Side-chain replacements in a nanobody against a peptide ABC transporter substrate-binding protein

Our target is the peptide ABC transporter substrate-binding protein from Zarconia navalis.

Target sequence: MLKNPMFQSNSNEPNPATPAQMRSNGDREAVKIMVVGSPTAVTKIIHTLYRLGFAEVTAWSPPIPTAIPGEVMRVFVRRVSVDGNSQ

Starting nanobody, numbered sequentially: QVQLQESGGGLVQSGGSLRLSCAASRNKVIPLLMGWYRQAPGNQRELVASITILDEKIYVDSVKGRFTISRDIAENTVYLQMNSLNPEDTAVYYCKGLGDYDDRWNYYWGKGTQVTVSS

Structure prediction before any mutation:
């Protein structure tokens, strides 16, 4: 399940003289992963992701409603190094 | 620990306007939901307005059309523009957030700012 998603950032350039502070090994970027749907379906997806080793069930936000009645959103934040793949 | 800091409260005449601001003390908080609550003396604290990470906004009926919630993602700040104020809007206004800090989701409250609307 390793997708190589580039999230936000102009800090992917490995170079040199100038933007080194934006390219440090502390240059991890927050990726927001959102699961949206009915409460039951969202829970099933989160548990499936847990069984696949993607994230702890407790790492997800509490559910919040969306603009669509009966729909909720839960969010997990993963911090990703922009000079490598997943961590 | 994350702290929310409100500003912009004060005394204003009926019909006037105020703009409240709320900023998180730490810039690494990822906010999912931010909101304004208010509490008048002798009442329970009530939701006024909220905004999600997807910019979805909810208002209590008594403020619709008069108040506008917004946020500045770059400054991690949420605002409440309050127009056409009346004395019934007098209360302590609190900022509340649901956010991720250091891989942990938590709720955070501000200390509150007083809004007083004179007739």
């Amino acid at each position: 399940m390793l997708k190589n998603p580039m999230f936000q950032s102009n800090s992917n350039e490995p170079n040199p003289a100038t933007p080194a502070q934006m390219r440090s090994n502390g240059d991890r970027e927050a990726v927001k992963i959102m699961v949206v749907g009915s409460p039951t379906a969202v829970t099933k997806i989160i548990h499936t992701l847990y069984r696949l080793g993607f994230a702890e069930v407790t790492a997800w936000s509490p559910p919040i409603p969306t603009a669509i009645p009966g729909e909720v959103m839960r969010v997990f934040v993963r911090r990703v190094s922009v000079d490598g793949n997943s961590q | 620990q994350v702290q929310l800091q409100e500003s912009g409260g004060g005394l204003v005449q009926s019909g006037g306007s105020l703009r409240l601001s709320c900023a998180a003390s730490r810039n690494k908080v990822i906010p999912l939901l931010m909101g304004w609550y208010r509490q008048a003396p002798g009442n329970q604290r009530e939701l006024v307005a909220s905004i999600t990470i997807l910019d979805e906004k909810i208002y209590v009926d008594s403020v619709k059309g008069r108040f506008t919630i917004s946020r500045d993602i770059a400054e991690n700040t949420v605002y409440l523009q309050m127009n056409s104020l009346n004395p019934e809007d007098t209360a302590v206004y609190y900022c509340k957030g649901l956010g991720d800090y250091d891989d942990r989701w938590n709720y955070y409250w501000g200390k509150g700012t007083q809004v007083t609307v004179s007739s």

Every structure and binding outcome here is predicted by computation rather than measured.

We begin with T52F, in the binder's CDR2, where Thr52 rests against the target's Ile64. The predicted outcome is a large loss of affinity. The variant has no reliable pose, so we can only suppose that a phenyl ring is too bulky here. We keep the starting design as the parent sequence, the best so far.

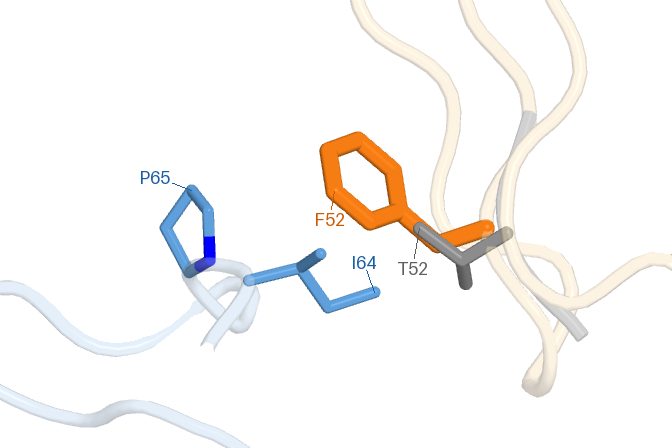
T52F laid onto the earlier pose, with the old side chain gray, the new one orange, and target residues Ile64 and Pro65 blue. Throughout, dashed lines are the polar contacts of just the one model drawn; the text goes by what most predictions agree on, which may be fewer bonds.

The next step is D100S, in CDR3. Asp100 touches the target's Val77 and forms a salt bridge with its Arg79. Checked in silico, this looks like a wash. The pose shifts and serine holds no lasting contact, which suggests that the salt bridge adds little overall. Asp100 stays.

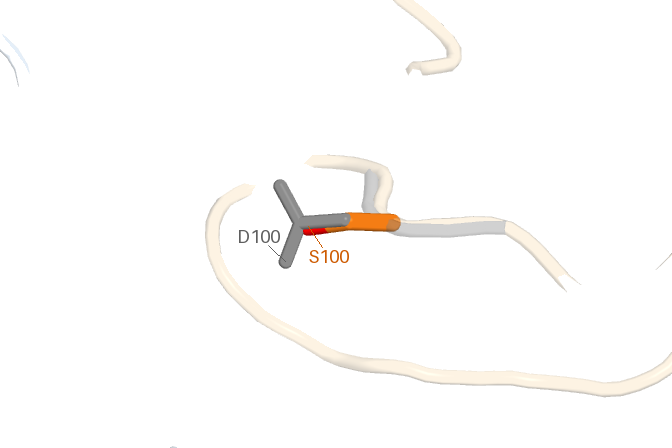
D100S, with the old binder laid onto the new pose and no target residue close enough to draw.

Now take W105T, also in CDR3. Trp105 lies against the target's Trp60, Ser61, Pro62, Val75 and Val77, and hydrogen-bonds to the backbone of Ala59 and Val75. The replacement is predicted to make the nanobody bind far worse. No convincing pose emerges, probably because threonine can neither cover the surface an indole covers nor reach those backbone groups. We keep tryptophan.

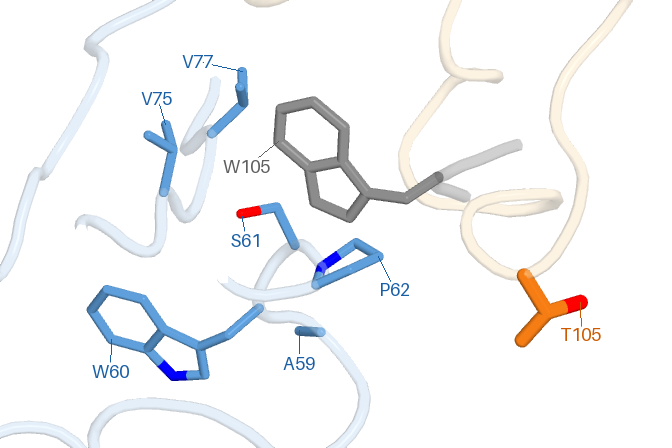
W105T laid onto the earlier pose, with target residues Ala59, Trp60, Ser61, Pro62, Val75 and Val77.

With T52N we return to the threonine beside the target's Ile64. Binding-wise, the modelled variant is improved. Asn52 hydrogen-bonds to the backbone of target Pro65, and the pose adjusts. The binder's Leu33 now meets target Ile64 and its Ile53 meets Met73, while Asp100 leaves Val77 and Trp105 loses its bond to Val75. A small amide plausibly suits the exposed backbone of this target loop. This variant becomes the parent sequence.

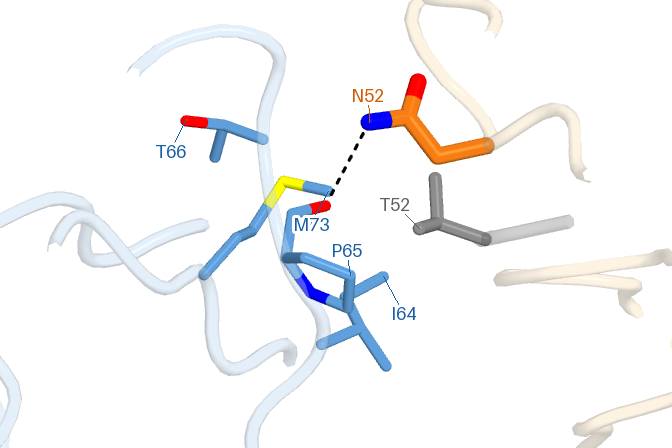
T52N, with target residues Ile64, Pro65, Thr66 and Met73.

Next door is I53M. The binder's Ile53 sits on the target's strands, against Lys32, Met34 and Met73. The predicted outcome is a loss of affinity. Methionine keeps those partners and adds Val75, and the binder's Asn52 reaches Met73, so the contacts don't explain the loss. Perhaps the stiffer, branched isoleucine costs less to hold in place. It stays.

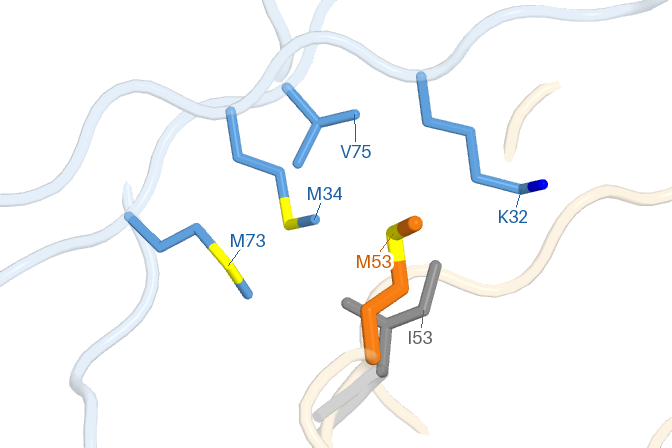
I53M, with target residues Lys32, Met34, Met73 and Val75.

D102E lengthens a CDR3 aspartate that has no stable contact with the target. In silico, it comes out even. The pose moves, but glutamate finds no steady partner either, so the extra reach seems to offer nothing. We leave the parent sequence alone.

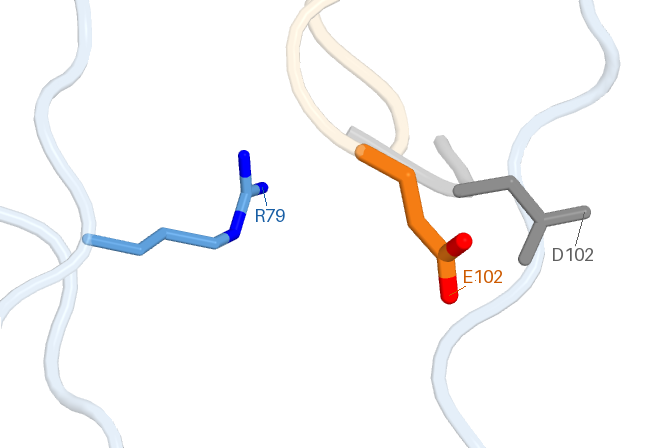
D102E, with the old binder laid onto the new pose and target residue Arg79.

Back in CDR2, consider L54F. Leu54 nestles against the target's Met34 and Met73. By the prediction, this replacement makes the nanobody bind much worse. Phenylalanine touches the same methionines, but from a shifted pose. One reading is that the broad, rigid ring fits only by disturbing the rest of the interface. We keep leucine.

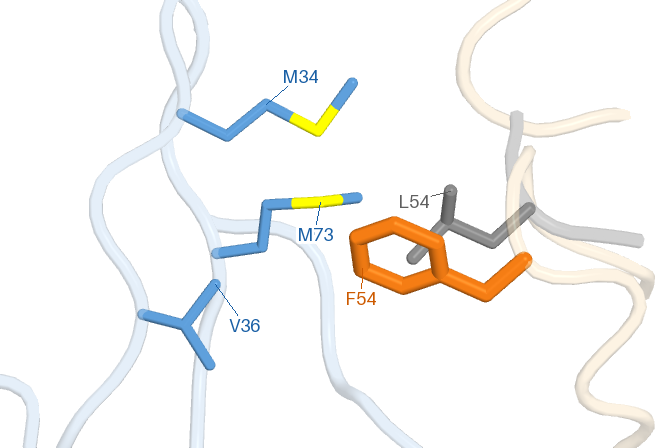
L54F, with target residues Met34, Val36 and Met73.

Then comes D103E, in CDR3. Asp103 pairs with the target's Arg79 in the starting design, but has no steady contact in the current parent sequence. As for binding, the computed variant is essentially unchanged. The pose shifts and glutamate only grazes Arg79, presumably too lightly to matter. Asp103 remains.

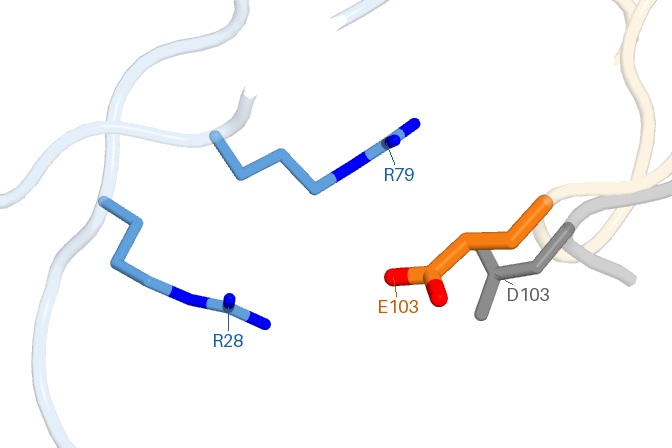
D103E, with the old binder laid onto the new pose and target residues Arg28 and Arg79.

L54V shortens the leucine that lies against the target's Met34 and Met73. The predicted outcome is no real change in affinity. Valine holds on to Met34, while both it and the binder's Ile53 lose Met73. Apparently a smaller aliphatic group is enough here, but we carry leucine forward.

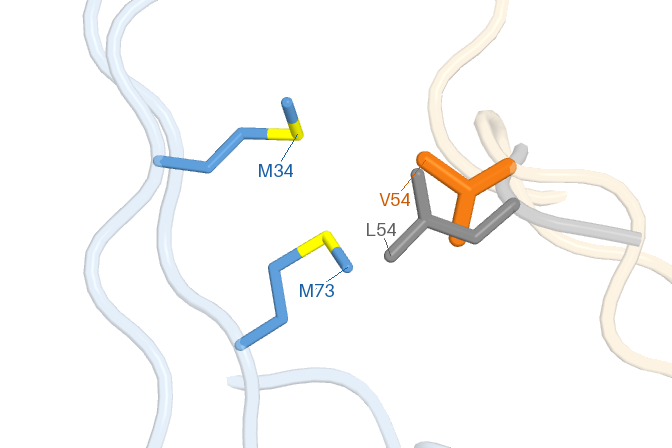
L54V, with target residues Met34 and Met73.

We move to CDR1 for L32V, where Leu32 contacts the target's Ile64 and Val75. Checked in silico, it looks like an upgrade. Valine keeps both partners. Elsewhere, the binder's Ile30, Leu98 and Trp105 gain contact with the target's Lys32, Ile64 and Trp60 respectively, although Ile53 loses Met34. The shorter side chain may let the surrounding loops settle closer. Val32 joins Asn52 in the parent sequence.

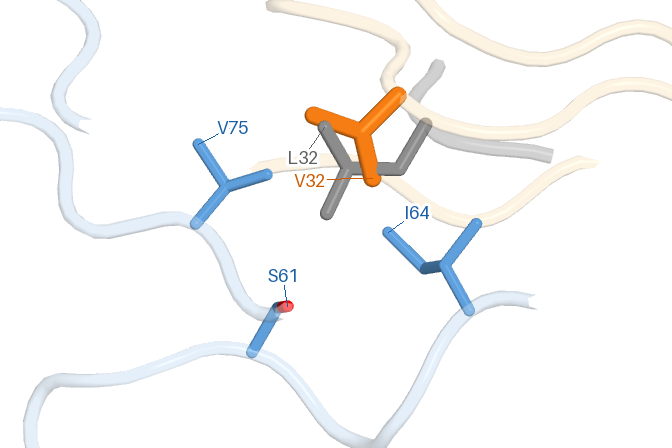
L32V, with target residues Ser61, Ile64 and Val75.

Our next replacement, E56Q, removes the charge from a CDR2 glutamate lying along the target's Thr66 and Ala67. The variant is expected to bind about as well as before. Glutamine touches the same pair, which suggests that the charge itself is dispensable. We stay with Glu56.

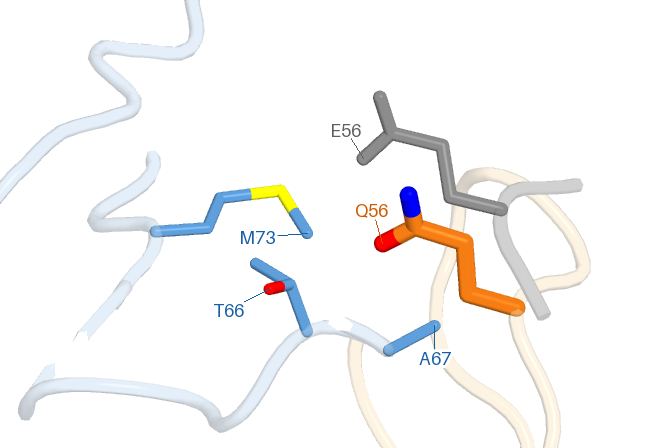
E56Q, with target residues Thr66, Ala67 and Met73.

Now consider D100Y. In this parent sequence, Asp100 again touches the target's Val77 and forms a salt bridge with Arg79. Binding-wise, the variant is predicted to be improved. Tyrosine gives up the salt bridge and lies against Val77. Since serine breaks even without either contact, the gain likely comes from the ring covering that hydrophobic strand residue better than aspartate does. Tyr100 enters the parent sequence.

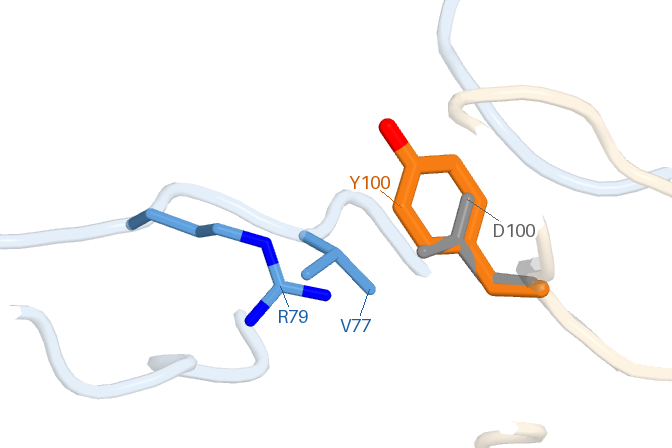
D100Y, with target residues Val77 and Arg79.

K28D reverses a charge in CDR1, where the binder's Lys28 makes no lasting contact with the target. The predicted outcome is much the same affinity. Aspartate makes no contact either, so this position is probably too far from the target for its charge to count. Lysine stays.

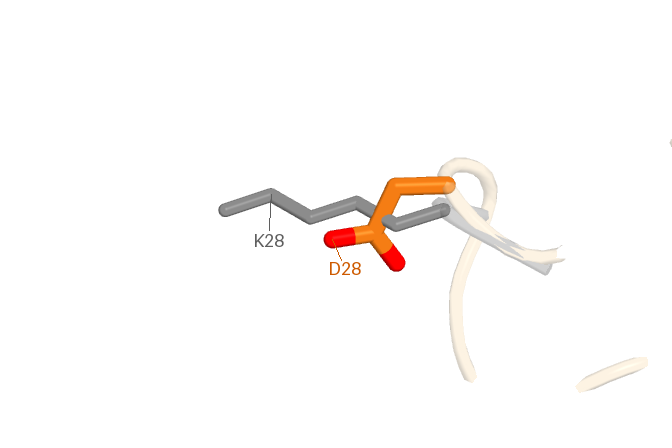
K28D, with no target residue close enough to draw.

Y107F takes the hydroxyl off a CDR3 tyrosine that leans on the target's Pro62. In silico, this looks like a draw. The pose shifts and phenylalanine only brushes the proline, so neither the hydroxyl nor close packing here appears essential. We retain Tyr107.

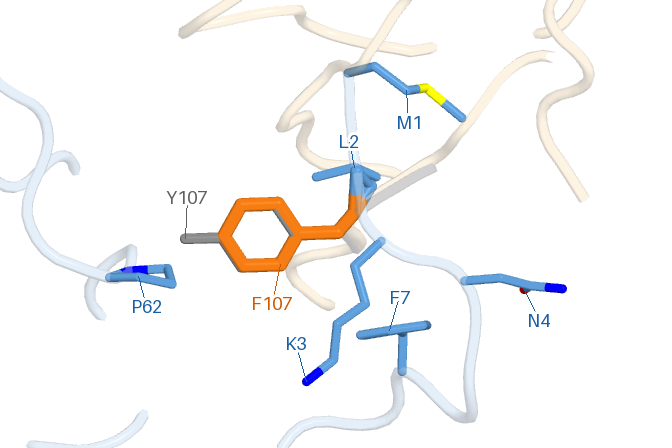
Y107F, with the old binder laid onto the new pose and target residues including Met1, Phe7 and Pro62.

With E56L, a hydrophobic side chain replaces the glutamate beside the target's Thr66 and Ala67. The calculation has the nanobody binding worse. Leucine keeps Thr66 but loses Ala67, and in the altered pose the binder's Asn52 picks up target Met73. Leucine may lack the reach or the polar tip that suits this stretch of loop. We set it aside.

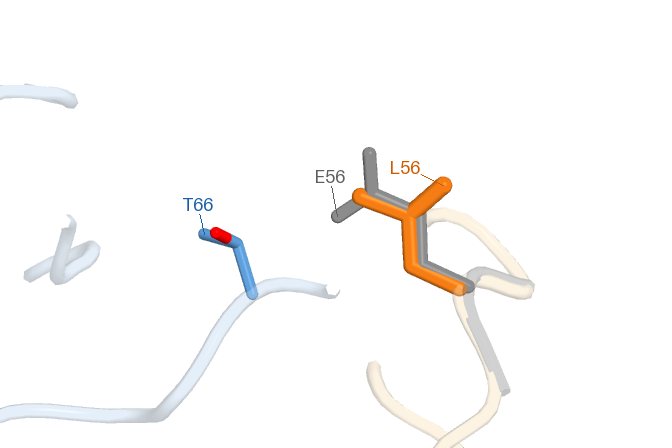
E56L, with the old binder laid onto the new pose and target residue Thr66.

E56Q comes up again, now with Tyr100 in place and Glu56 still against the target's Thr66 and Ala67. In terms of predicted binding, the variant is about unchanged. Both contacts survive, which supports the idea that a long polar side chain serves here, charged or neutral. The parent sequence keeps glutamate.

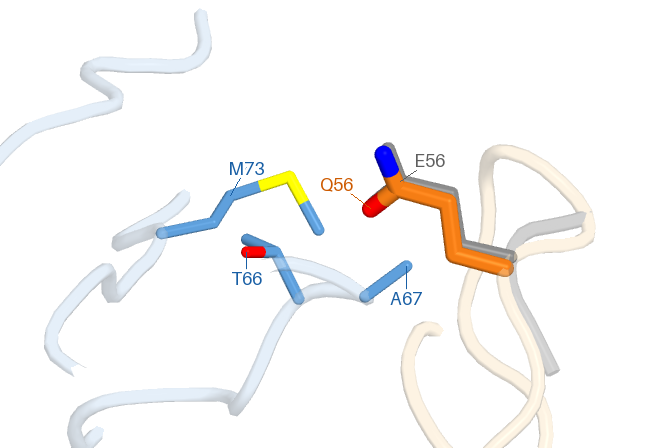
E56Q, with target residues Thr66, Ala67 and Met73.

We also revisit L54V, now alongside Val32 and Tyr100, with Leu54 touching the target's Met34 and Met73. The predicted outcome is no appreciable change in affinity. The pose shifts and valine keeps only Met34, so reaching Met73 from this position again seems optional. Leu54 stays.

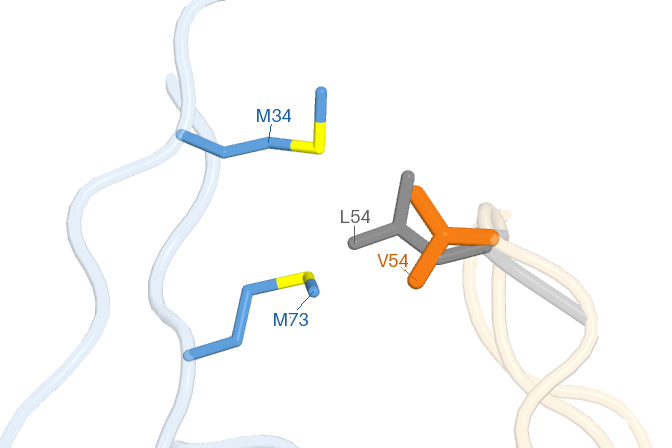
L54V, with target residues Met34 and Met73.

The best design of the series therefore carries L32V, T52N and D100Y. It is predicted to bind far better than the starting nanobody, and its interface is modelled with confidence.

Final sequence: QVQLQESGGGLVQSGGSLRLSCAASRNKVIPVLMGWYRQAPGNQRELVASINILDEKIYVDSVKGRFTISRDIAENTVYLQMNSLNPEDTAVYYCKGLGYYDDRWNYYWGKGTQVTVSS

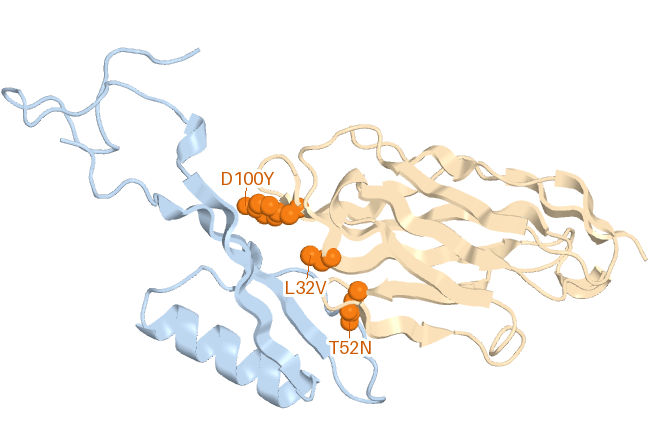
The final complex, with the target pale blue, the binder pale orange, and the side chains that differ from the start as orange spheres.

So what does this target want from a binder? The predictions favor a largely hydrophobic surface with a few hydrogen bonds to the target's backbone. In CDR3, that means tryptophan at 105, bonding to target Ala59 and spanning from Trp60, Ser61 and Pro62 across to Val75 and Val77, together with tyrosine at 100 over Val77. In CDR1, it means a compact valine at 32 against the target's Ile64 and Val75. In CDR2, the predictions favor asparagine at 52 for the backbone of target Pro65, isoleucine at 53 and leucine or valine at 54 for the patch around Met34 and Met73, and glutamate or glutamine at 56 beside Thr66 and Ala67.

They argue against phenylalanine at binder positions 52 and 54, methionine at 53, leucine at 56 and threonine at 105. The replacements tried at 28, 102, 103 and 107 make little predicted difference, and a salt bridge to the target's Arg79 appears to be worth less than good packing on its Val77.